Swapping residues in a minibinder against an OmpA family protein

The target is an OmpA family protein from an unclassified Streptomyces, possibly just one domain of it.

Target sequence: MTFTADDARLAPGADRYLRPVADSLERCGTDVVVTITGHTARVGAGASGFALSGRRARAVSERLVRLGVSPALIGSVEGVGSTRPRVDNMPGGVFAERLARQNRRVEITVTPKEGPGRS

Starting minibinder: GVRRKEGEMKDPDEIADIMEHFLRRYKRATMTLTPDDDGNATLVVRIYDDDDPDLLLEEITFSYYAPPQ

Computed backbone of the complex, before any changes:
């Protein structure tokens, strides 16, 4: 299992969805930087999961490199734990697994290497 | 306008061709990988305007379903 509550391991079949990502990054050229950010669900009142989310981000980063992505493209690899939820998985203070699984994720962000006109 | 395109993860080359098409033109994108407990996964690709990082131009969802075999 990949990205369950306590797991950062990539499933054996992960290459099926990571290979197209790697190929696309390799073909886009060197004028971008890639940030890889790991996330967890919230499971209590406070922020948590920083180590686990870091391991998730690192697992994805290392696999993308093995699949051909230049390490020089990867500007940062970080875990933010439960501090940046996509959805509130504790509505009314009650854990909702359906929402939590949307927060258990890795985001791969592509931005211009020296972004023109950024304010 | 947001454009949305949904595809199944049946062929890695289909996904790569679509992603290459957008990433050759646009240099602001996110790819959100959300695996689940059953070996399935969702990959959501969001393409943003190069000059306005809040302007979503395309959102494409790919679904990977682990074979039951």
């Amino acid at each position: 299992m990949t990205f369950t509550a306590d797991d950062a391991r990539l499933a054996p079949g992960a290459d099926r969805y990571l290979r197209p990502v790697a190929d696309s990054l390799e073909r886009c050229g060197t004028d971008v930087v890639v940030t890889i950010t790991g996330h967890t669900a919230r499971v209590g009142a406070g922020a948590s999961g920083f180590a686990l989310s870091g391991r998730r981000a690192r697992a994805v980063s290392e696999r993308l490199v093995r699949l051909g992505v230049s390490p020089a493209l990867i500007g940062s690899v970080e875990g933010v734990g439960s501090t940046r939820p996509r959805v509130d998985n504790m509505p009314g203070g009650v854990f909702a697994e359906r929402l939590a699984r949307q927060n258990r994720r890795v985001e791969i962000t592509v931005t211009p290497k020296e972004g023109p006109g950024r304010s | 306008g947001v454009r949305r395109k949904e595809g199944e993860m049946k062929d890695p080359d289909e996904i790569a061709d679509i992603m290459e098409h957008f990433l050759r033109r646009y240099k602001r994108a996110t790819m959100t990988l959300t695996p689940d407990d059953d070996g399935n996964a969702t990959l959501v690709v969001r393409i943003y305007d190069d000059d306005d990082p809040d302007l979503l131009l395309e959102e494409i969802t790919f679904s990977y379903y682990a074979p039951p075999q």

All structures and binding outcomes here are computed predictions, not measurements.

1. Q: So if I introduce Met19→Phe + Thr32→His into the binder, does binding go down? A: Yes, predicted binding drops sharply. In the binder's helix, Phe19 trades target Val21 for Leu25 and Val110. On its second strand, His32 keeps target Arg105 but loses Glu107. The binder shifts and loses a salt bridge to target Asp31, perhaps because the rings fit poorly.

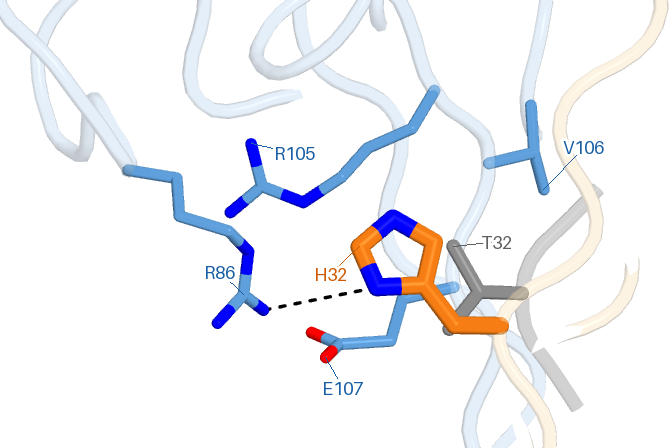
Thr32→His near target Arg105 and Glu107, with the old side chain gray, the new one orange and target residues blue. Each close-up shows one of several predicted models, with close polar atoms joined by dashes; the text goes by what most predictions agree on, which may be fewer bonds.

2. Q: What happens to affinity when Asp36→Glu + Ala41→Asn is introduced? A: Predicted affinity falls steeply. Ala41, on the binder's third strand, rests against target Tyr17, which the larger, polar Asn only grazes. Position 36 makes little contact either way, and the binder shifts.

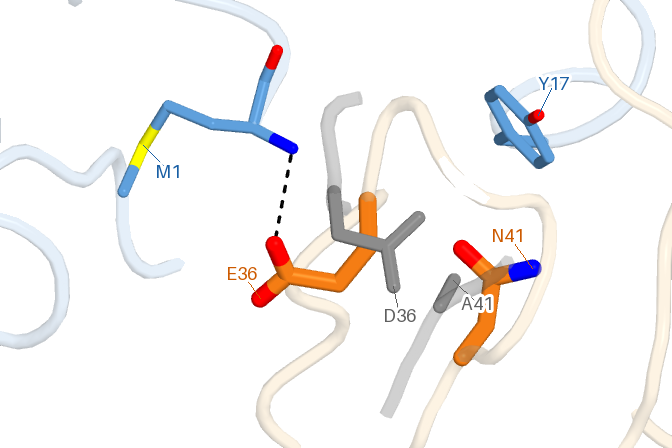
Asp36→Glu + Ala41→Asn near target Met1 and Tyr17, with the old binder overlaid on the new pose.

3. Q: Is Thr30→Val + Met31→Pro likely to make the binder stickier? A: Yes, likely stickier, and this becomes the working design. The second strand slides along the target's: position 30 moves from target Thr109 to Thr111, and position 31's backbone hydrogen bond from Ile108 to Val110. Proline can accept such a bond but not donate one, which may favor the new alignment.

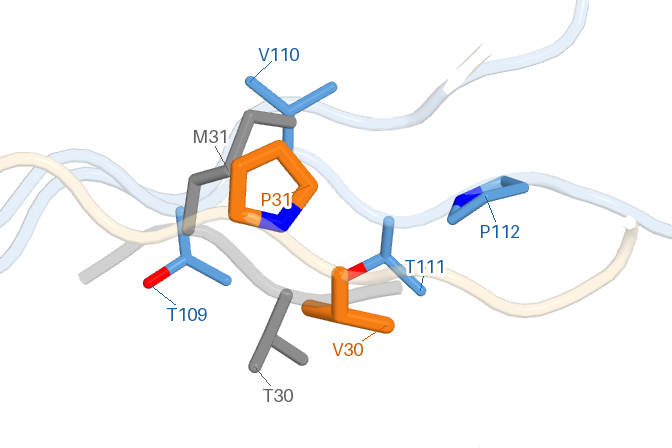
Thr30→Val + Met31→Pro beside target Thr109 to Pro112, with the old binder overlaid on the new pose.

4. Q: Does Leu33→Ala + Asp37→Asn weaken binding? A: Yes, greatly, in the prediction. Ala33 keeps the strand's backbone bond to target Ile108 but loses leucine's contact with Tyr17. In the following loop, neutral Asn37 gives up a salt bridge to target Arg104 and hydrogen-bonds to Arg101's backbone. Either swap could be responsible.

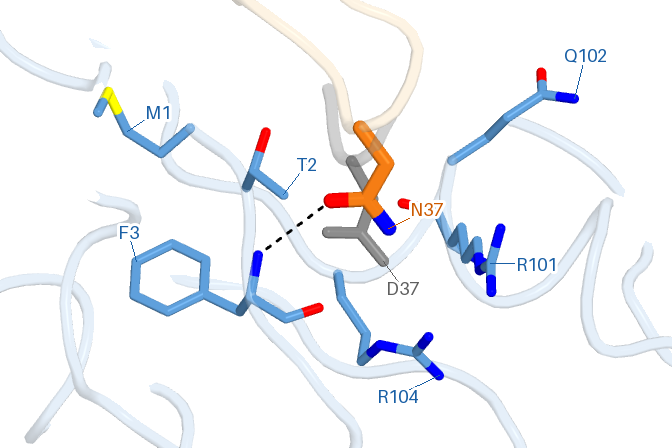
Asp37→Asn near target Thr2, Arg101 and Arg104.

5. Q: How does Arg28→Met + Asp51→Gln stack up against the working design? A: Roughly level in predicted binding, so it is not kept. Both loop positions start with only marginal contact. Met28 settles against target Gly115 and Pro116 to no evident benefit, and Gln51 finds no lasting partner.

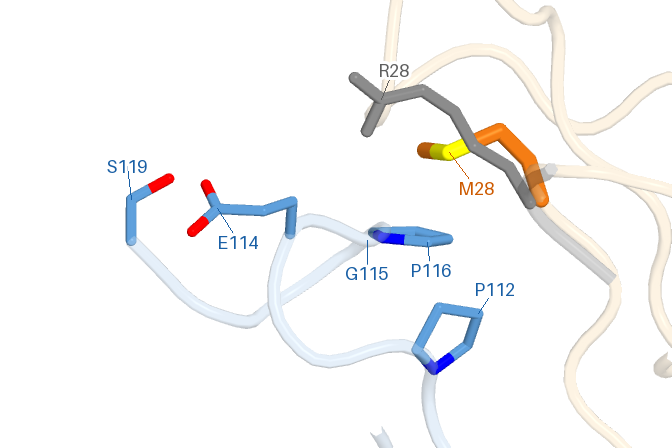
Arg28→Met near target Glu114, Gly115 and Pro116.

6. Q: I'm curious: does Asp38→Tyr + Gly39→Lys leave the target bound more firmly? A: No, it is predicted to hold far less firmly, and the binder cannot be placed reliably. Tyr lacks the charge that pairs Asp38 with target Arg101. Gly39's backbone hydrogen-bonds to target Tyr17, and a long lysine may not fit there.

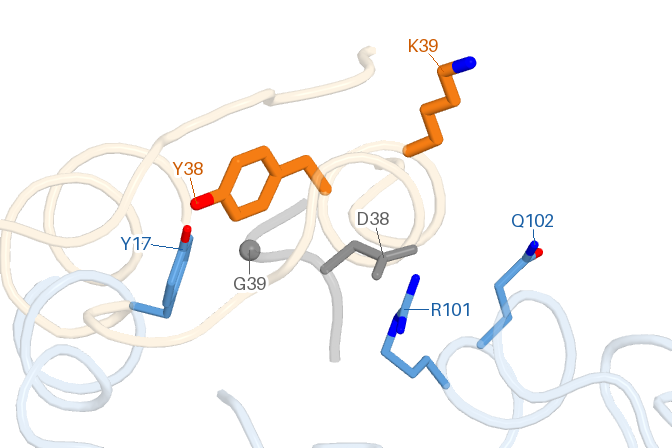
Asp38→Tyr + Gly39→Lys near target Tyr17 and Arg101, overlaid on the earlier pose.

7. Q: If I introduce Leu33→Lys + Asp37→Pro, does binding go down? A: Yes, predicted binding plunges, and the binder's position becomes uncertain. Lysine puts a charge where leucine meets target Tyr17, while proline removes the charge pairing with Arg104 and constrains the loop. Either could be disruptive.

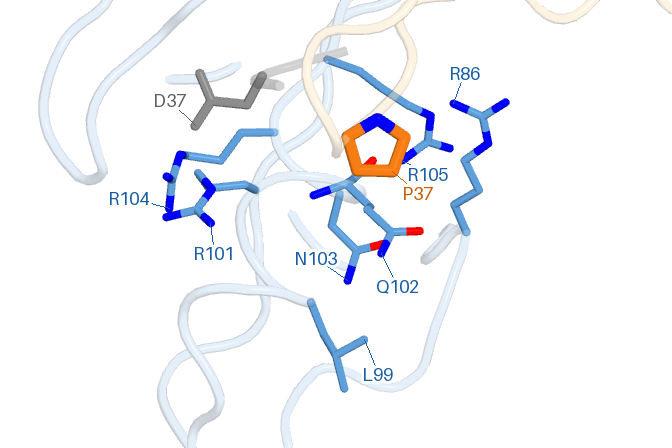
Asp37→Pro near target Arg101 and Arg104, overlaid on the earlier pose.

8. Q: What happens to affinity with Thr34→Tyr + Tyr64→Gln? A: Computed affinity falls a long way. On the second strand, Tyr34 keeps target Glu107 but trades Arg105 for Arg86. On the fourth, Gln64 only brushes target Tyr17, so losing the aromatic contact there is one plausible cost.

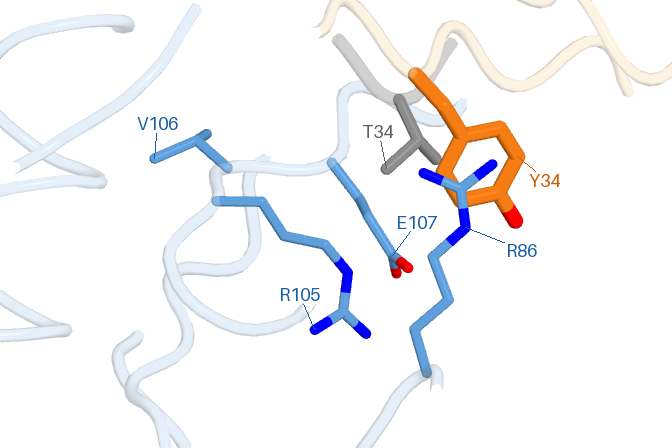
Thr34→Tyr near target Arg86, Arg105 and Glu107.

9. Q: Is Arg28→Met + Asp38→Glu likely to make the binder stickier? A: No, binding is likely unchanged, and the working design stays. Glu38 preserves the negative charge and the salt bridge to target Arg101, while Met28 merely skims target Pro112.

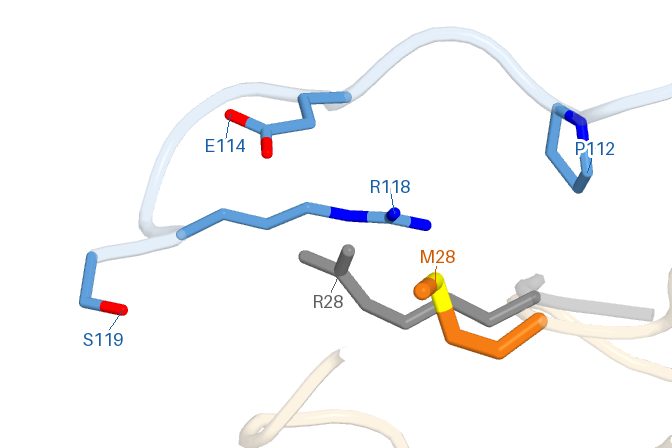
Arg28→Met near target Pro112 and Glu114.

10. Q: Does Asp17→Pro + Asp37→Glu weaken binding? A: No, it strengthens predicted binding, and both swaps join the working design. The longer Glu37 forms salt bridges with target Arg101 as well as Arg104, despite nearing the like-charged Glu97. Helix position 17 has no lasting target contact before or after, though an indirect effect remains possible.

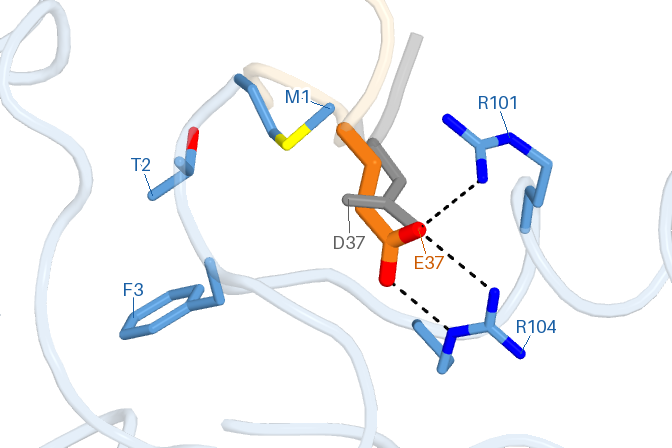
Asp37→Glu near target Arg101 and Arg104.

11. Q: How does Glu20→Ser + Leu33→Asn compare with the working design? A: Far behind in predicted binding, with no dependable placement. Serine is too short and neutral to replace helix residue Glu20, which lies against target Ser24 and Cys28 and salt-bridges Arg27. Leu33, beside target Tyr17, also turns polar. Every replacement of Leu33 has fared badly, though always with a partner swap.

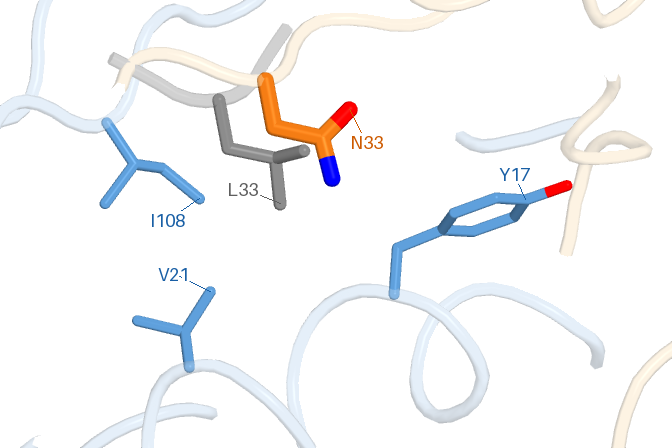
Leu33→Asn near target Tyr17, Val21 and Ile108, overlaid on the earlier pose.

12. Q: Does Lys10→Arg + Glu37→Gly leave the target bound more firmly? A: No, about as firmly in the prediction, so neither is adopted. Loop position 10 stays clear of the target. Gly37 loses both salt bridges but makes backbone hydrogen bonds with target Arg101 and Arg104, which may compensate.

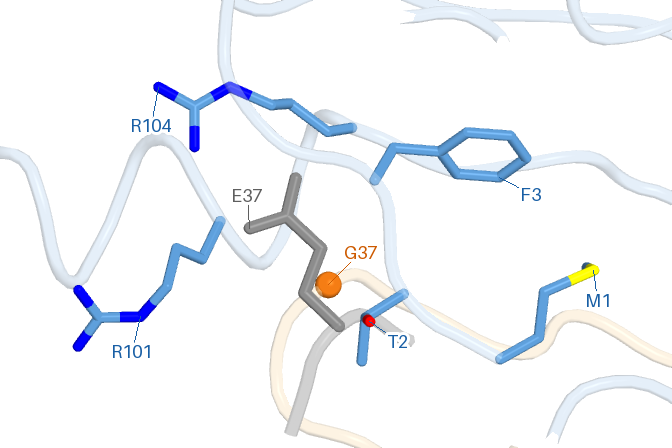
Glu37→Gly near target Arg101 and Arg104.

13. Q: So if I introduce Asp11→Glu + Ala41→Leu, does binding go down? A: Yes, a large drop is predicted. In the loop before the helix, Glu11 loses aspartate's salt bridge to target Arg16. Leu41, like Asn earlier, scarcely meets target Tyr17. This hints that position 41 needs to be small, though neither variant isolates it.

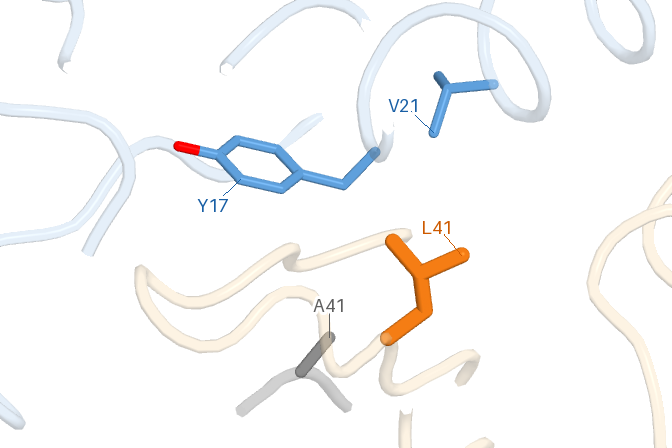
Ala41→Leu near target Tyr17 and Val21.

14. Q: What happens to affinity with Arg28→Ser + Tyr48→Ile? A: Predicted affinity falls sharply. Ser28 loses the salt bridge that Arg28 now makes with target Glu114, although methionine was tolerated here earlier. Position 48, on the third strand, has no stable target contact either way. Several helix contacts vanish, so Tyr48 may support the binder's own fold.

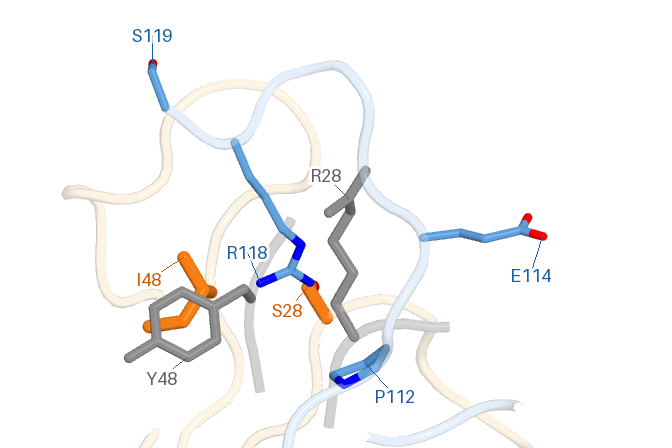
Arg28→Ser + Tyr48→Ile with target Pro112 and Glu114.

15. Q: Is Pro12→Leu + Pro35→Val likely to make the binder stickier? A: Yes, likely stickier, and both swaps are carried forward. Leu12 keeps the helix against target Arg16 and Tyr17. Val35 still touches Tyr17 and, having the backbone NH that proline lacks, adds a hydrogen bond with target Val106. Longer strand pairing may explain the gain, which comes even as Asp11's salt bridge and Leu33's Tyr17 contact disappear.

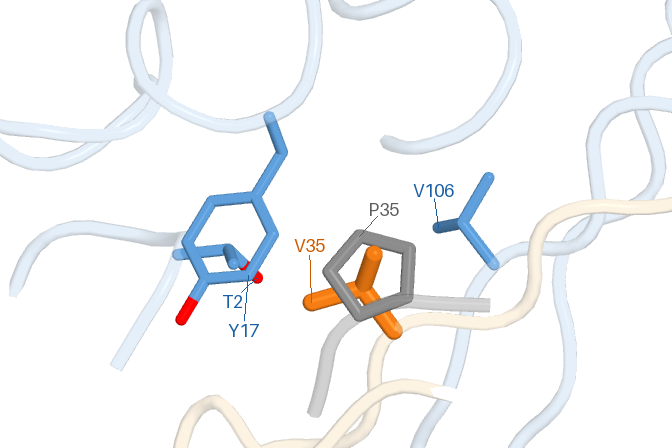
Pro35→Val near target Tyr17 and Val106.

16. Q: Does Pro31→Phe + Asp38→Ser weaken binding? A: No, predicted binding looks unaffected, and the working design stands. Phe31 retains both the backbone bond and the side-chain contact with target Val110. Ser38 gives up the salt bridge to target Arg101, which therefore seems dispensable.

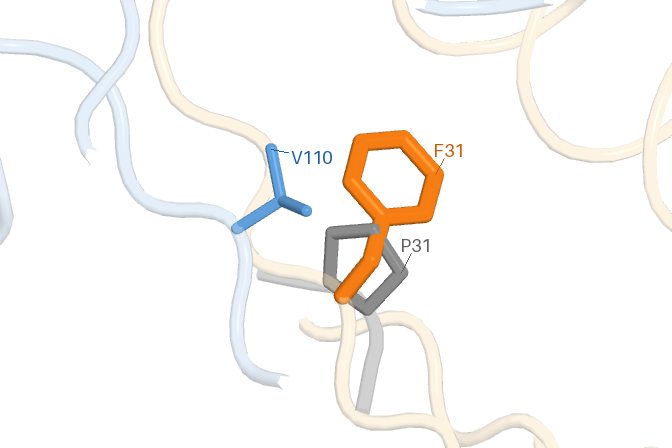
Pro31→Phe beside target Val110.

17. Q: How does Pro31→Leu + Glu37→Gly stack up against the working design? A: Roughly level in the prediction, so it is set aside. Leu31 loses side-chain contact with target Val110, and Gly37 its salt bridges to target Arg101 and Arg104. Both keep their backbone hydrogen bonds, which appear to matter more.

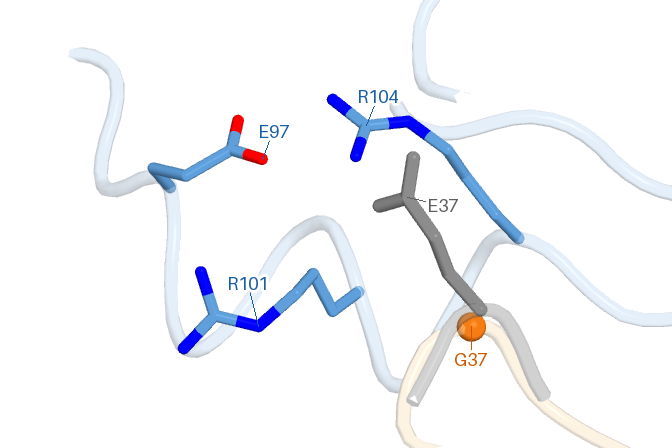
Glu37→Gly near target Glu97, Arg101 and Arg104.

18. Q: I'm curious whether Leu12→Tyr + Ala16→Asp leaves the target bound more firmly. A: No, far less firmly, by prediction. Tyr12 keeps leucine's contacts with target Arg16 and Tyr17. Further along the helix, Asp16 still touches target Pro20 and gains a salt bridge to Arg27, but sits near Asp23. Repulsion there may outweigh the new bridge, though the bulkier Tyr12 could also contribute.

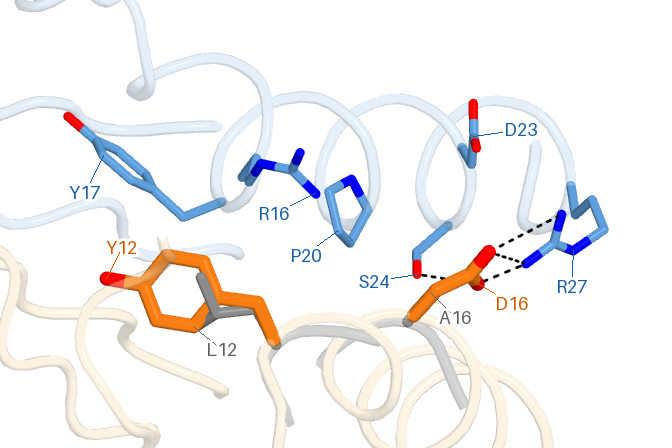
Leu12→Tyr + Ala16→Asp near target Arg16, Tyr17, Pro20, Asp23 and Arg27.

The best design overall is variant 15, which carries Pro12→Leu + Asp17→Pro + Thr30→Val + Met31→Pro + Pro35→Val + Asp37→Glu. It is predicted to bind far better than the starting design, with a confidently modelled interface.

Final minibinder: GVRRKEGEMKDLDEIAPIMEHFLRRYKRAVPTLTVDEDGNATLVVRIYDDDDPDLLLEEITFSYYAPPQ

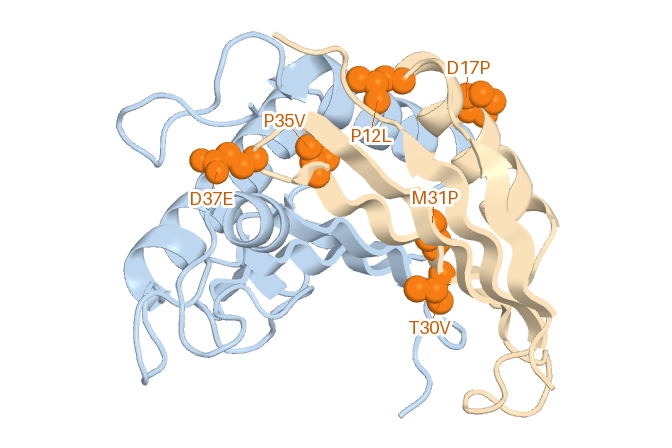
The final complex, with the target pale blue, the binder pale orange and side chains that differ from the start as orange spheres.

So what does this target want? The predictions favor a binder strand paired with the target's own, with backbone hydrogen bonds from binder positions 31, 33 and 35 to target Val110, Ile108 and Val106. Position 31 accepts Pro, Phe or Leu, while the best design has Leu at 33, Val at 35 and compact threonines at 32 and 34.

They also favor surrounding target Tyr17 with hydrophobic Leu12 and Val35, aromatic Tyr64, and small Gly39 and Ala41. Along the binder's helix, Ala16 meets target Pro20, Met19 meets Val21 and Val110, and Glu20 pairs with Arg27. Acidic residues at binder positions 37 and 38 complement target Arg101 and Arg104, but either charge can go, and backbone bonding at 37 seems sufficient.

Since swaps always came in pairs, the warnings are inferences. The predictions argue against shrinking Leu33 or making it polar, enlarging positions 39 or 41, placing an acid near target Asp23, and stripping away Glu20, Tyr48 or Tyr64.